Designing a minibinder against transcription elongation factor GreA

One isoleucine stood out at our site on GreA: it sat in a helix and offered a binder both a greasy side chain and a backbone hydrogen bond. The target was this transcription elongation factor from Candidatus Berkelbacteria, possibly a single domain of it, and the binder was a helical protein of 94 residues. Every structure here was modelled, so each effect on binding is a prediction rather than a measurement.

The target sequence: MMEEIILTDSGREKLEAELVKLKNEDLKEVAEQIKSARELGDLSENADYHQAREKQAFIAGKIAEIEYKLSHGRMADKKGGGGVVAIGSHVILKSTDGEEEYDIVGATEADPLAGKISVSSPIAKAIMGHKSGDKVEVETPAGEQKFKIKKIT

The starting binder: MRAALERLARAKSLEEAKRELLKIFLLLYDLPEEEVEELAEEFAEMLAVGDEEAEREFERLISRYEDPEMKRILREMFEIIKAAKEIRRELRAQ

Modelled complex:
Amino acid sequence: MMEEIILTDSGREKLEAELVKLKNEDLKEVAEQIKSARELGDLSENADYHQAREKQAFIAGKIAEIEYKLSHGRMADKKGGGGVVAIGSHVILKSTDGEEEYDIVGATEADPLAGKISVSSPIAKAIMGHKSGDKVEVETPAGEQKFKIKKIT
Amino acid sequence: MRAALERLARAKSLEEAKRELLKIFLLLYDLPEEEVEELAEEFAEMLAVGDEEAEREFERLISRYEDPEMKRILREMFEIIKAAKEIRRELRAQ
């Protein structure tokens, strides 16, 4: 049975960007490879031609897969402040060192300096499913790090 | 992240820098403790030297790894070092 496909805003953007590249660059490149291979003669024995046709089929399959995900994917549930921490949430965490703001994103979208932390990171795992006002501890060998979830949007 | 970067930038010793980096890396990356400790020490050394020497040390470090995902993590760690160096320059300009 079909599994439900769940997308974040960033995940959707990455799929859209990949789709554009496949359609506008990769597909055109392989079409030129096929054209060049045809100009070399007997196509039934031409390894370059067959390799290019295989690549073309792969690219077409990838395009179809991405289009399917974009058409049938469901956006991750986004809640304004007061909900629970989930993928796609923007959180403000308070610690003894001050406040930090993070967006919880998929692993491929992570950019810690921009405040985007992976859902698989220890800090994201520790706060996942918690609500505003909750106190969370992340136990590390360097000591316990304590946070209060100040706001979720 | 800014507060953690400022503490890292203000570190007055290699040991203090290593401690701050360890806190940062253990929150962000699900890696074995021993590996994170070694990386924190190596990146603390890169923070202590000039930009060109840090780049050379980083190139040596990353060349020891083959896993593309690990290389991505190491590049993120180096970006953290570069950001801390920028904050350090900002603090000195004040």

That isoleucine was target Ile123, and it met Leu27 from the binder's second helix. The binder's first helix lay near the target's acidic Asp97 and Glu100, and its fifth helix rested against target Leu113. In each round, a script mutated the current lead, meaning the best binder so far.

Round one tested Tyr29→Gln, and predicted binding went down. The tyrosine, in a binder loop, had only grazed target Pro112 and Pro122, and glutamine grazed just Pro122. Nearby contacts shifted, though. Binder Leu27 lost target Val138 and Gln145 and ceded its backbone hydrogen bond to its neighbor Leu26. Despite gains elsewhere, that rearrangement may explain the decline. Tyrosine stayed.

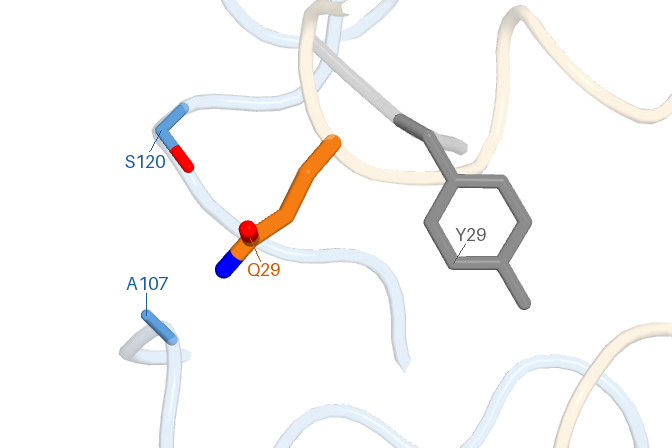
Tyr29→Gln with target Ala107 and Ser120, the old binder laid onto the new pose; the old side chain is gray, the new one orange and the target blue. The close-ups each come from a single predicted structure, whose polar contacts are dashed; some don't hold up in repeat predictions, and the text doesn't count them.

Round two combined Ala3→Leu and Leu5→Val in the first helix, and the prediction was that this variant might well bind more tightly than the current lead. Where alanine had hardly reached the target, leucine lay against its Asp97, Gly98 and Glu100, with a backbone hydrogen bond to Glu100. Valine gave up most of the contact with target Leu113, while binder Arg72 gained a hydrogen bond to the backbone of target Ala107. Leucine's reach plausibly helped, but neither mutation was tested alone. Both were carried forward.

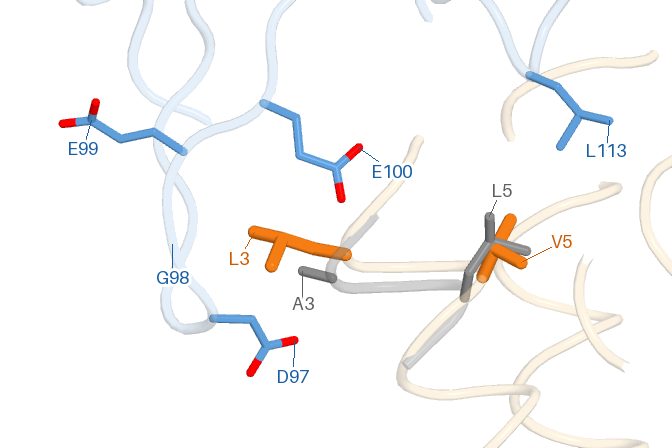
Ala3→Leu and Leu5→Val with target Asp97, Gly98, Glu100 and Leu113.

Engineered into the current lead in round three, Ala4→Lys tightened predicted binding. This first-helix alanine had merely brushed target Glu100, whereas lysine formed salt bridges with target Asp97 and Glu100. A long, positively charged side chain seemed a natural match for those carboxylates, and it was kept.

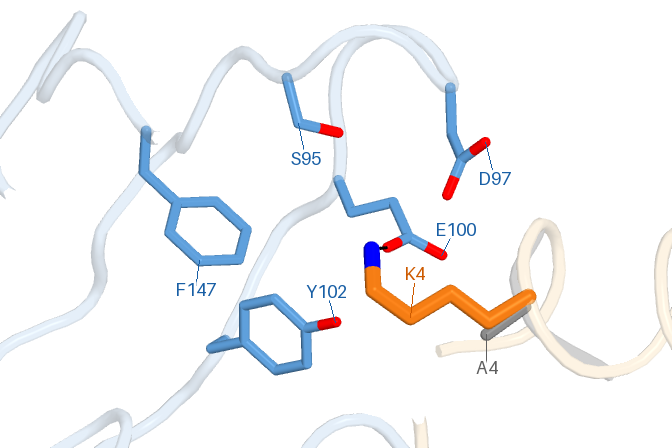
Ala4→Lys with target Asp97, Glu100 and Tyr102.

Round four paired Met1→Ala with Leu3→Tyr, and predicted binding fell sharply. The binder's N-terminal methionine had rested against target Tyr102 and Pro112 and made backbone hydrogen bonds to target Glu100 and Tyr102. Alanine kept only faint contact, and the new tyrosine lost leucine's hold on target Gly98 and Glu100. One side chain may have been too small and the other too bulky, but their effects could not be separated. Both were dropped.

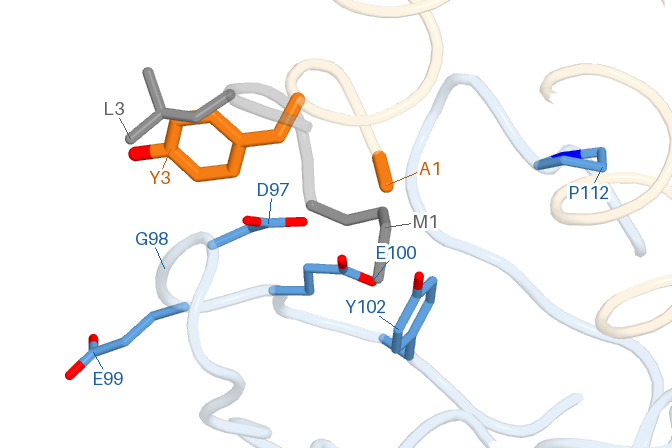
Met1→Ala and Leu3→Tyr with target Asp97, Glu100, Tyr102 and Pro112.

Round five's variant, Arg2→Ile with Arg7→Gln, was expected to bind about as tightly as the current lead. Both sat in the first helix. Isoleucine retained the backbone hydrogen bond to target Glu100, while glutamine lost the salt bridge to target Asp97 and found no lasting partner. That bridge appeared dispensable, at least in this pairing. The current lead stood.

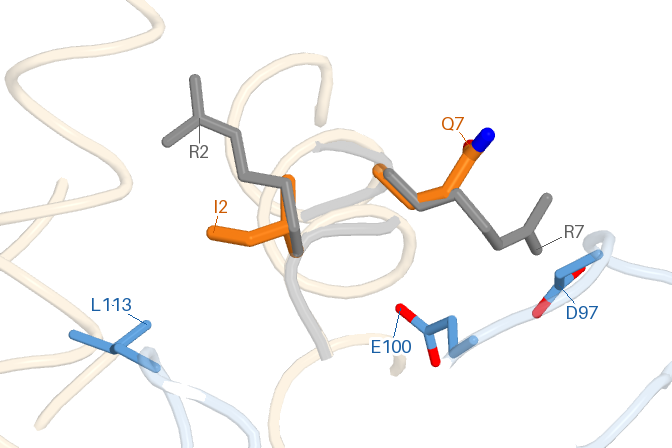
Arg2→Ile and Arg7→Gln with target Asp97, Glu100 and Leu113.

Introduced in round six, Glu76→Asp loosened modelled binding. Glutamate had reached from the fifth helix to lie against target Pro112, which aspartate scarcely touched. The charge was unchanged, so the missing methylene probably mattered. Glutamate was retained.

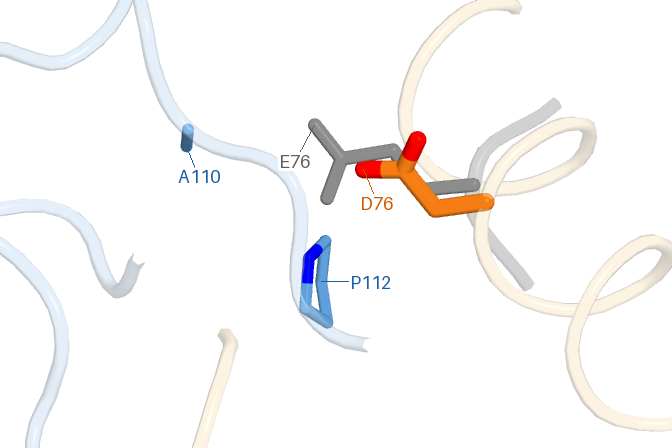
Glu76→Asp with target Ala110 and Pro112.

Round seven brought Lys4→Ser, and the predicted direction for binding was downward. Short, neutral serine lost the salt bridges to target Asp97 and Glu100 and only skimmed Glu100, much as alanine had. This supported the idea that the position needed reach and positive charge, and lysine stayed.

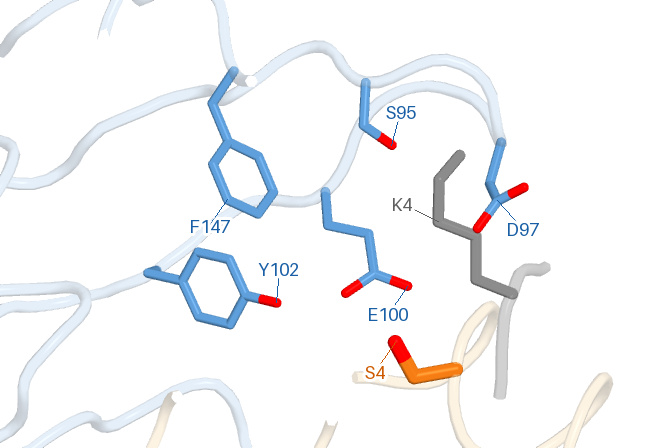
Lys4→Ser with target Asp97, Glu100 and Tyr102.

Taken alone in round eight, Glu33→Thr gave a variant predicted to bind roughly as well as the current lead. From the third helix, either side chain leaned on target Pro141, suggesting that this contact required neither glutamate's length nor its charge. The mutation was not adopted.

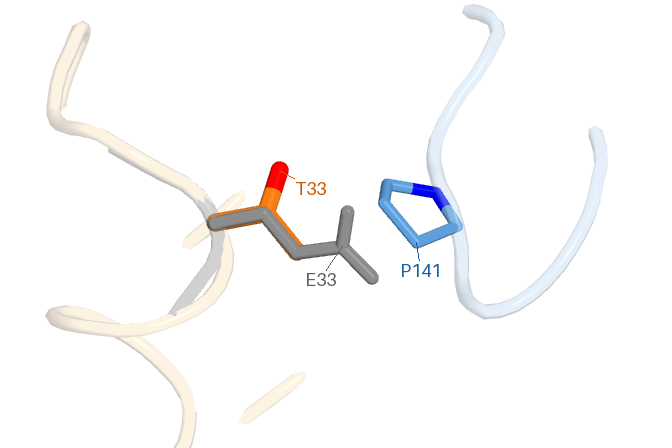
Glu33→Thr with target Pro141, the old binder laid onto the new pose.

Built into the current lead in round nine, Leu3→Ile essentially preserved predicted binding. Isoleucine kept leucine's contacts with target Gly98 and Glu100, including the backbone hydrogen bond, and also met target Asp97. Either aliphatic shape apparently fitted, and leucine remained.

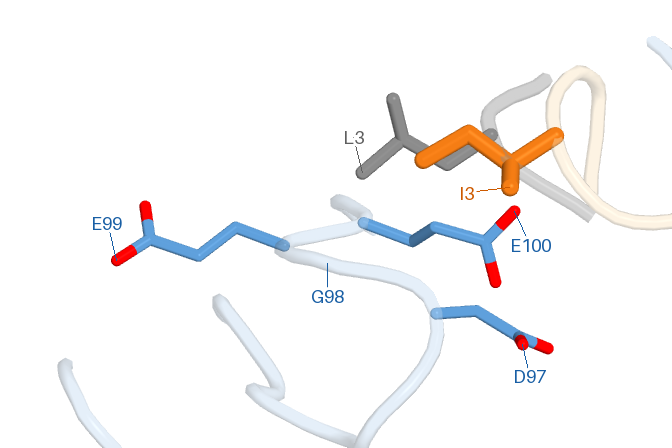
Leu3→Ile with target Asp97, Gly98, Glu99 and Glu100.

Round ten tried Leu27→Val, and computed binding dropped steeply. From the second helix, leucine had nestled among target Ile123, Val138, Gln145 and Phe147. Valine kept the backbone hydrogen bond to Ile123 and still met Ile123 and Val138, but fell short of the others. Binder Leu3 also lost its hydrogen bond to target Glu100. The shorter side chain probably underfilled this largely hydrophobic pocket, and it was discarded.

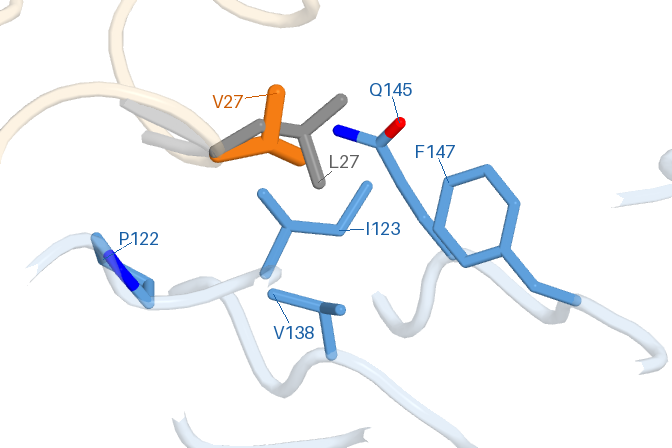
Leu27→Val with target Ile123, Val138, Gln145 and Phe147.

Round eleven's variant, Leu27→Tyr with Leu28→Gln, was predicted to bind far less tightly than the current lead. These second-helix leucines had respectively occupied the pocket and covered target Pro112. The variant could not be placed reliably on the target, so there were no new contacts to interpret. Crowding by tyrosine and the polarity of glutamine were both possible causes. Neither mutation was kept.

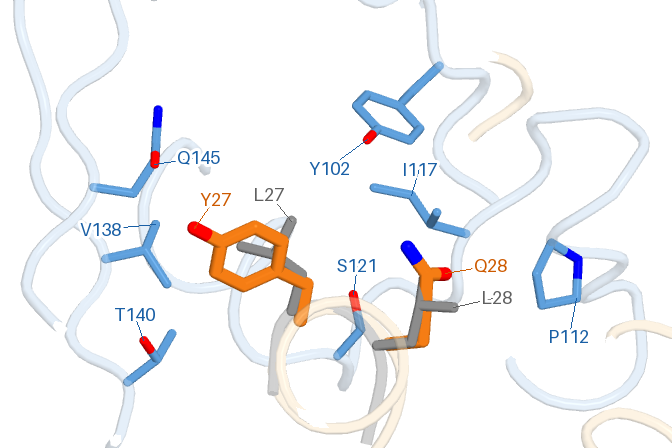
Leu27→Tyr and Leu28→Gln with target Tyr102, Pro112, Val138 and Gln145.

Added together in round twelve, Asp30→Gly and Glu76→Tyr greatly loosened predicted binding. In the loop after the second helix, glycine lost aspartate's salt bridge to target Lys125 and most of its contact with target Pro122. Tyrosine left target Pro112 without settling elsewhere. Binder Met1 also stopped resting against target Tyr102, and binder Lys4 lost its bridge to target Asp97. Either mutation could have been responsible, and both were set aside.

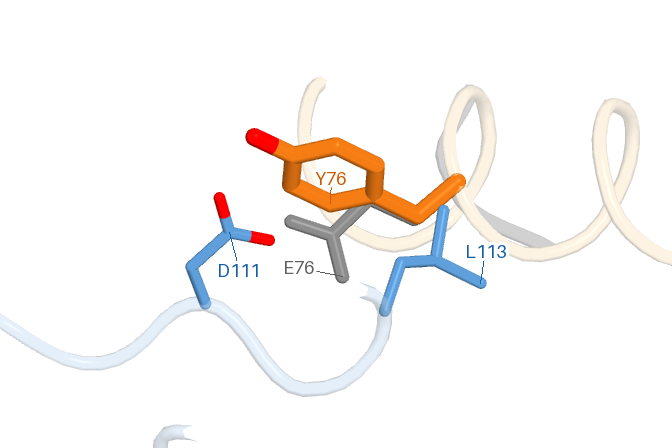
Glu76→Tyr with target Asp111 and Leu113, the old binder laid onto the new pose.

Round thirteen joined Leu3→Trp with Leu27→Arg, and predicted binding moved far downward. Tryptophan traded target Gly98 and Glu100 for contact with target Asp97 and a hydrogen bond to the Glu99 backbone. Arginine held on to target Ile123 and Phe147 and lost Val138, while adding salt bridges to Asp97 and Glu100 and a hydrogen bond to Gln145. Meanwhile, binder Met1 lost its grip on target Glu100 and Tyr102. The new polar contacts perhaps could not repay that loss or the cost of putting a charge in a greasy pocket. The current lead was unchanged.

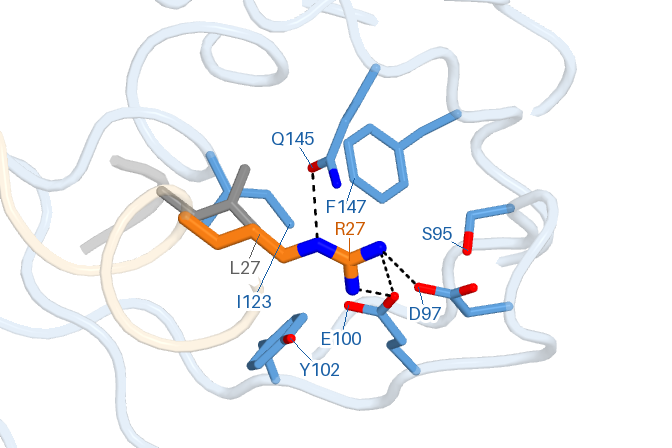
Leu27→Arg with target Asp97, Glu100, Ile123, Gln145 and Phe147.

In round fourteen, the Lys4→Ile and Glu33→Asp variant was expected to bind much less tightly than the current lead. Isoleucine made a backbone hydrogen bond to target Glu100 in place of lysine's salt bridges, while aspartate stayed against target Pro141. Binder Met1 gained target Leu113 but lost its hydrogen bond to target Tyr102, and binder Leu27 and Asp30 slipped off target Gln145 and Pro122, respectively. Losing the positive charge was a plausible cause, given round seven, though aspartate could have contributed. Neither went forward.

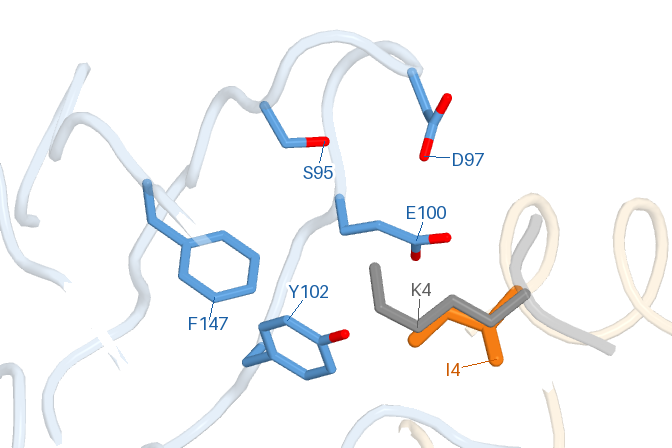
Lys4→Ile with target Asp97, Glu100 and Tyr102.

Engineered into the current lead in round fifteen, Leu26→Phe and Glu79→Ala tightened modelled binding. The second-helix leucine had rested on target Thr140, whereas phenylalanine spread across Thr140, Pro141 and Ala142 in that target loop. In the fifth helix, alanine only grazed target Leu113, as glutamate had. A broad ring against a proline-containing loop offered a likely explanation, although no variant isolated it. Both mutations were kept.

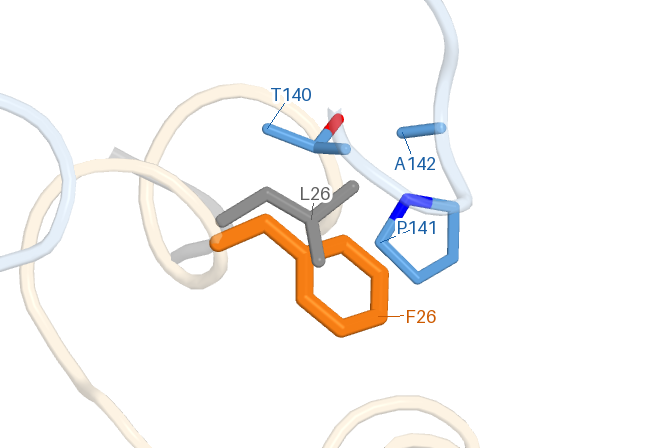
Leu26→Phe with target Thr140, Pro141 and Ala142.

Round sixteen tested Arg2→Tyr, and predicted binding showed no clear movement. Like arginine and isoleucine before it, tyrosine made a backbone hydrogen bond to target Glu100, so the side chain here seemed to matter little. Arginine stayed.

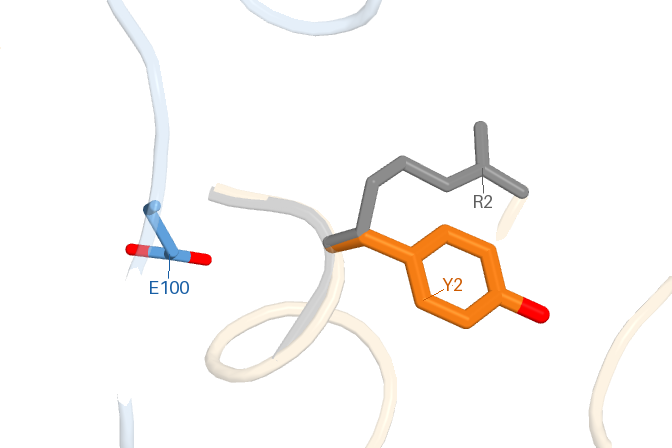
Arg2→Tyr with target Glu100, the old binder laid onto the new pose.

The best design overall carried Ala3→Leu, Ala4→Lys, Leu5→Val, Leu26→Phe and Glu79→Ala. Its interface was modelled with confidence, and it was predicted to bind far better than the starting binder.

The final sequence: MRLKVERLARAKSLEEAKRELLKIFFLLYDLPEEEVEELAEEFAEMLAVGDEEAEREFERLISRYEDPEMKRILREMFAIIKAAKEIRRELRAQ

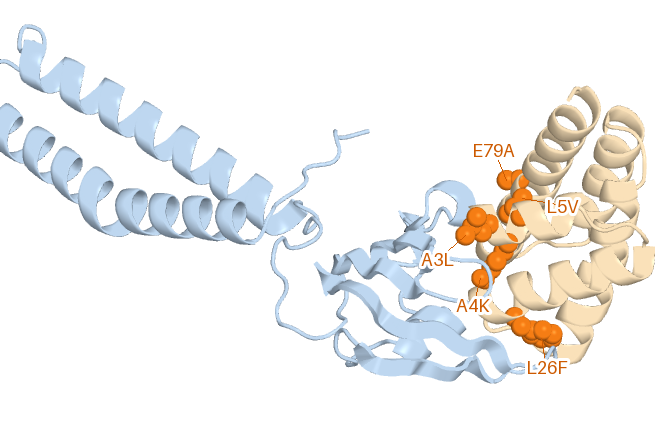
The whole final complex, with the target pale blue, the binder pale orange and the side chains that differ from the start as orange spheres.

So what did this target want? The predictions favored leucine at binder position 27, filling the pocket around target Ile123, and lysine at position 4, facing target Asp97 and Glu100. They favored leucine or isoleucine at position 3, glutamate over aspartate at 76 against target Pro112, and tyrosine over glutamine at 29. On the weaker evidence of paired mutations, they also favored phenylalanine at binder position 26 over the target's Pro141 loop, methionine at 1 and leucine at 28 against target Pro112, and aspartate at 30 opposite target Lys125. Binder positions 2, 7 and 33 tolerated some change.

The predictions argued against shortening the side chains at binder positions 27 and 76 and against removing the positive charge at 4. More tentatively, they disfavored tyrosine or arginine at 27 and large aromatics at 3, even where new polar contacts appeared.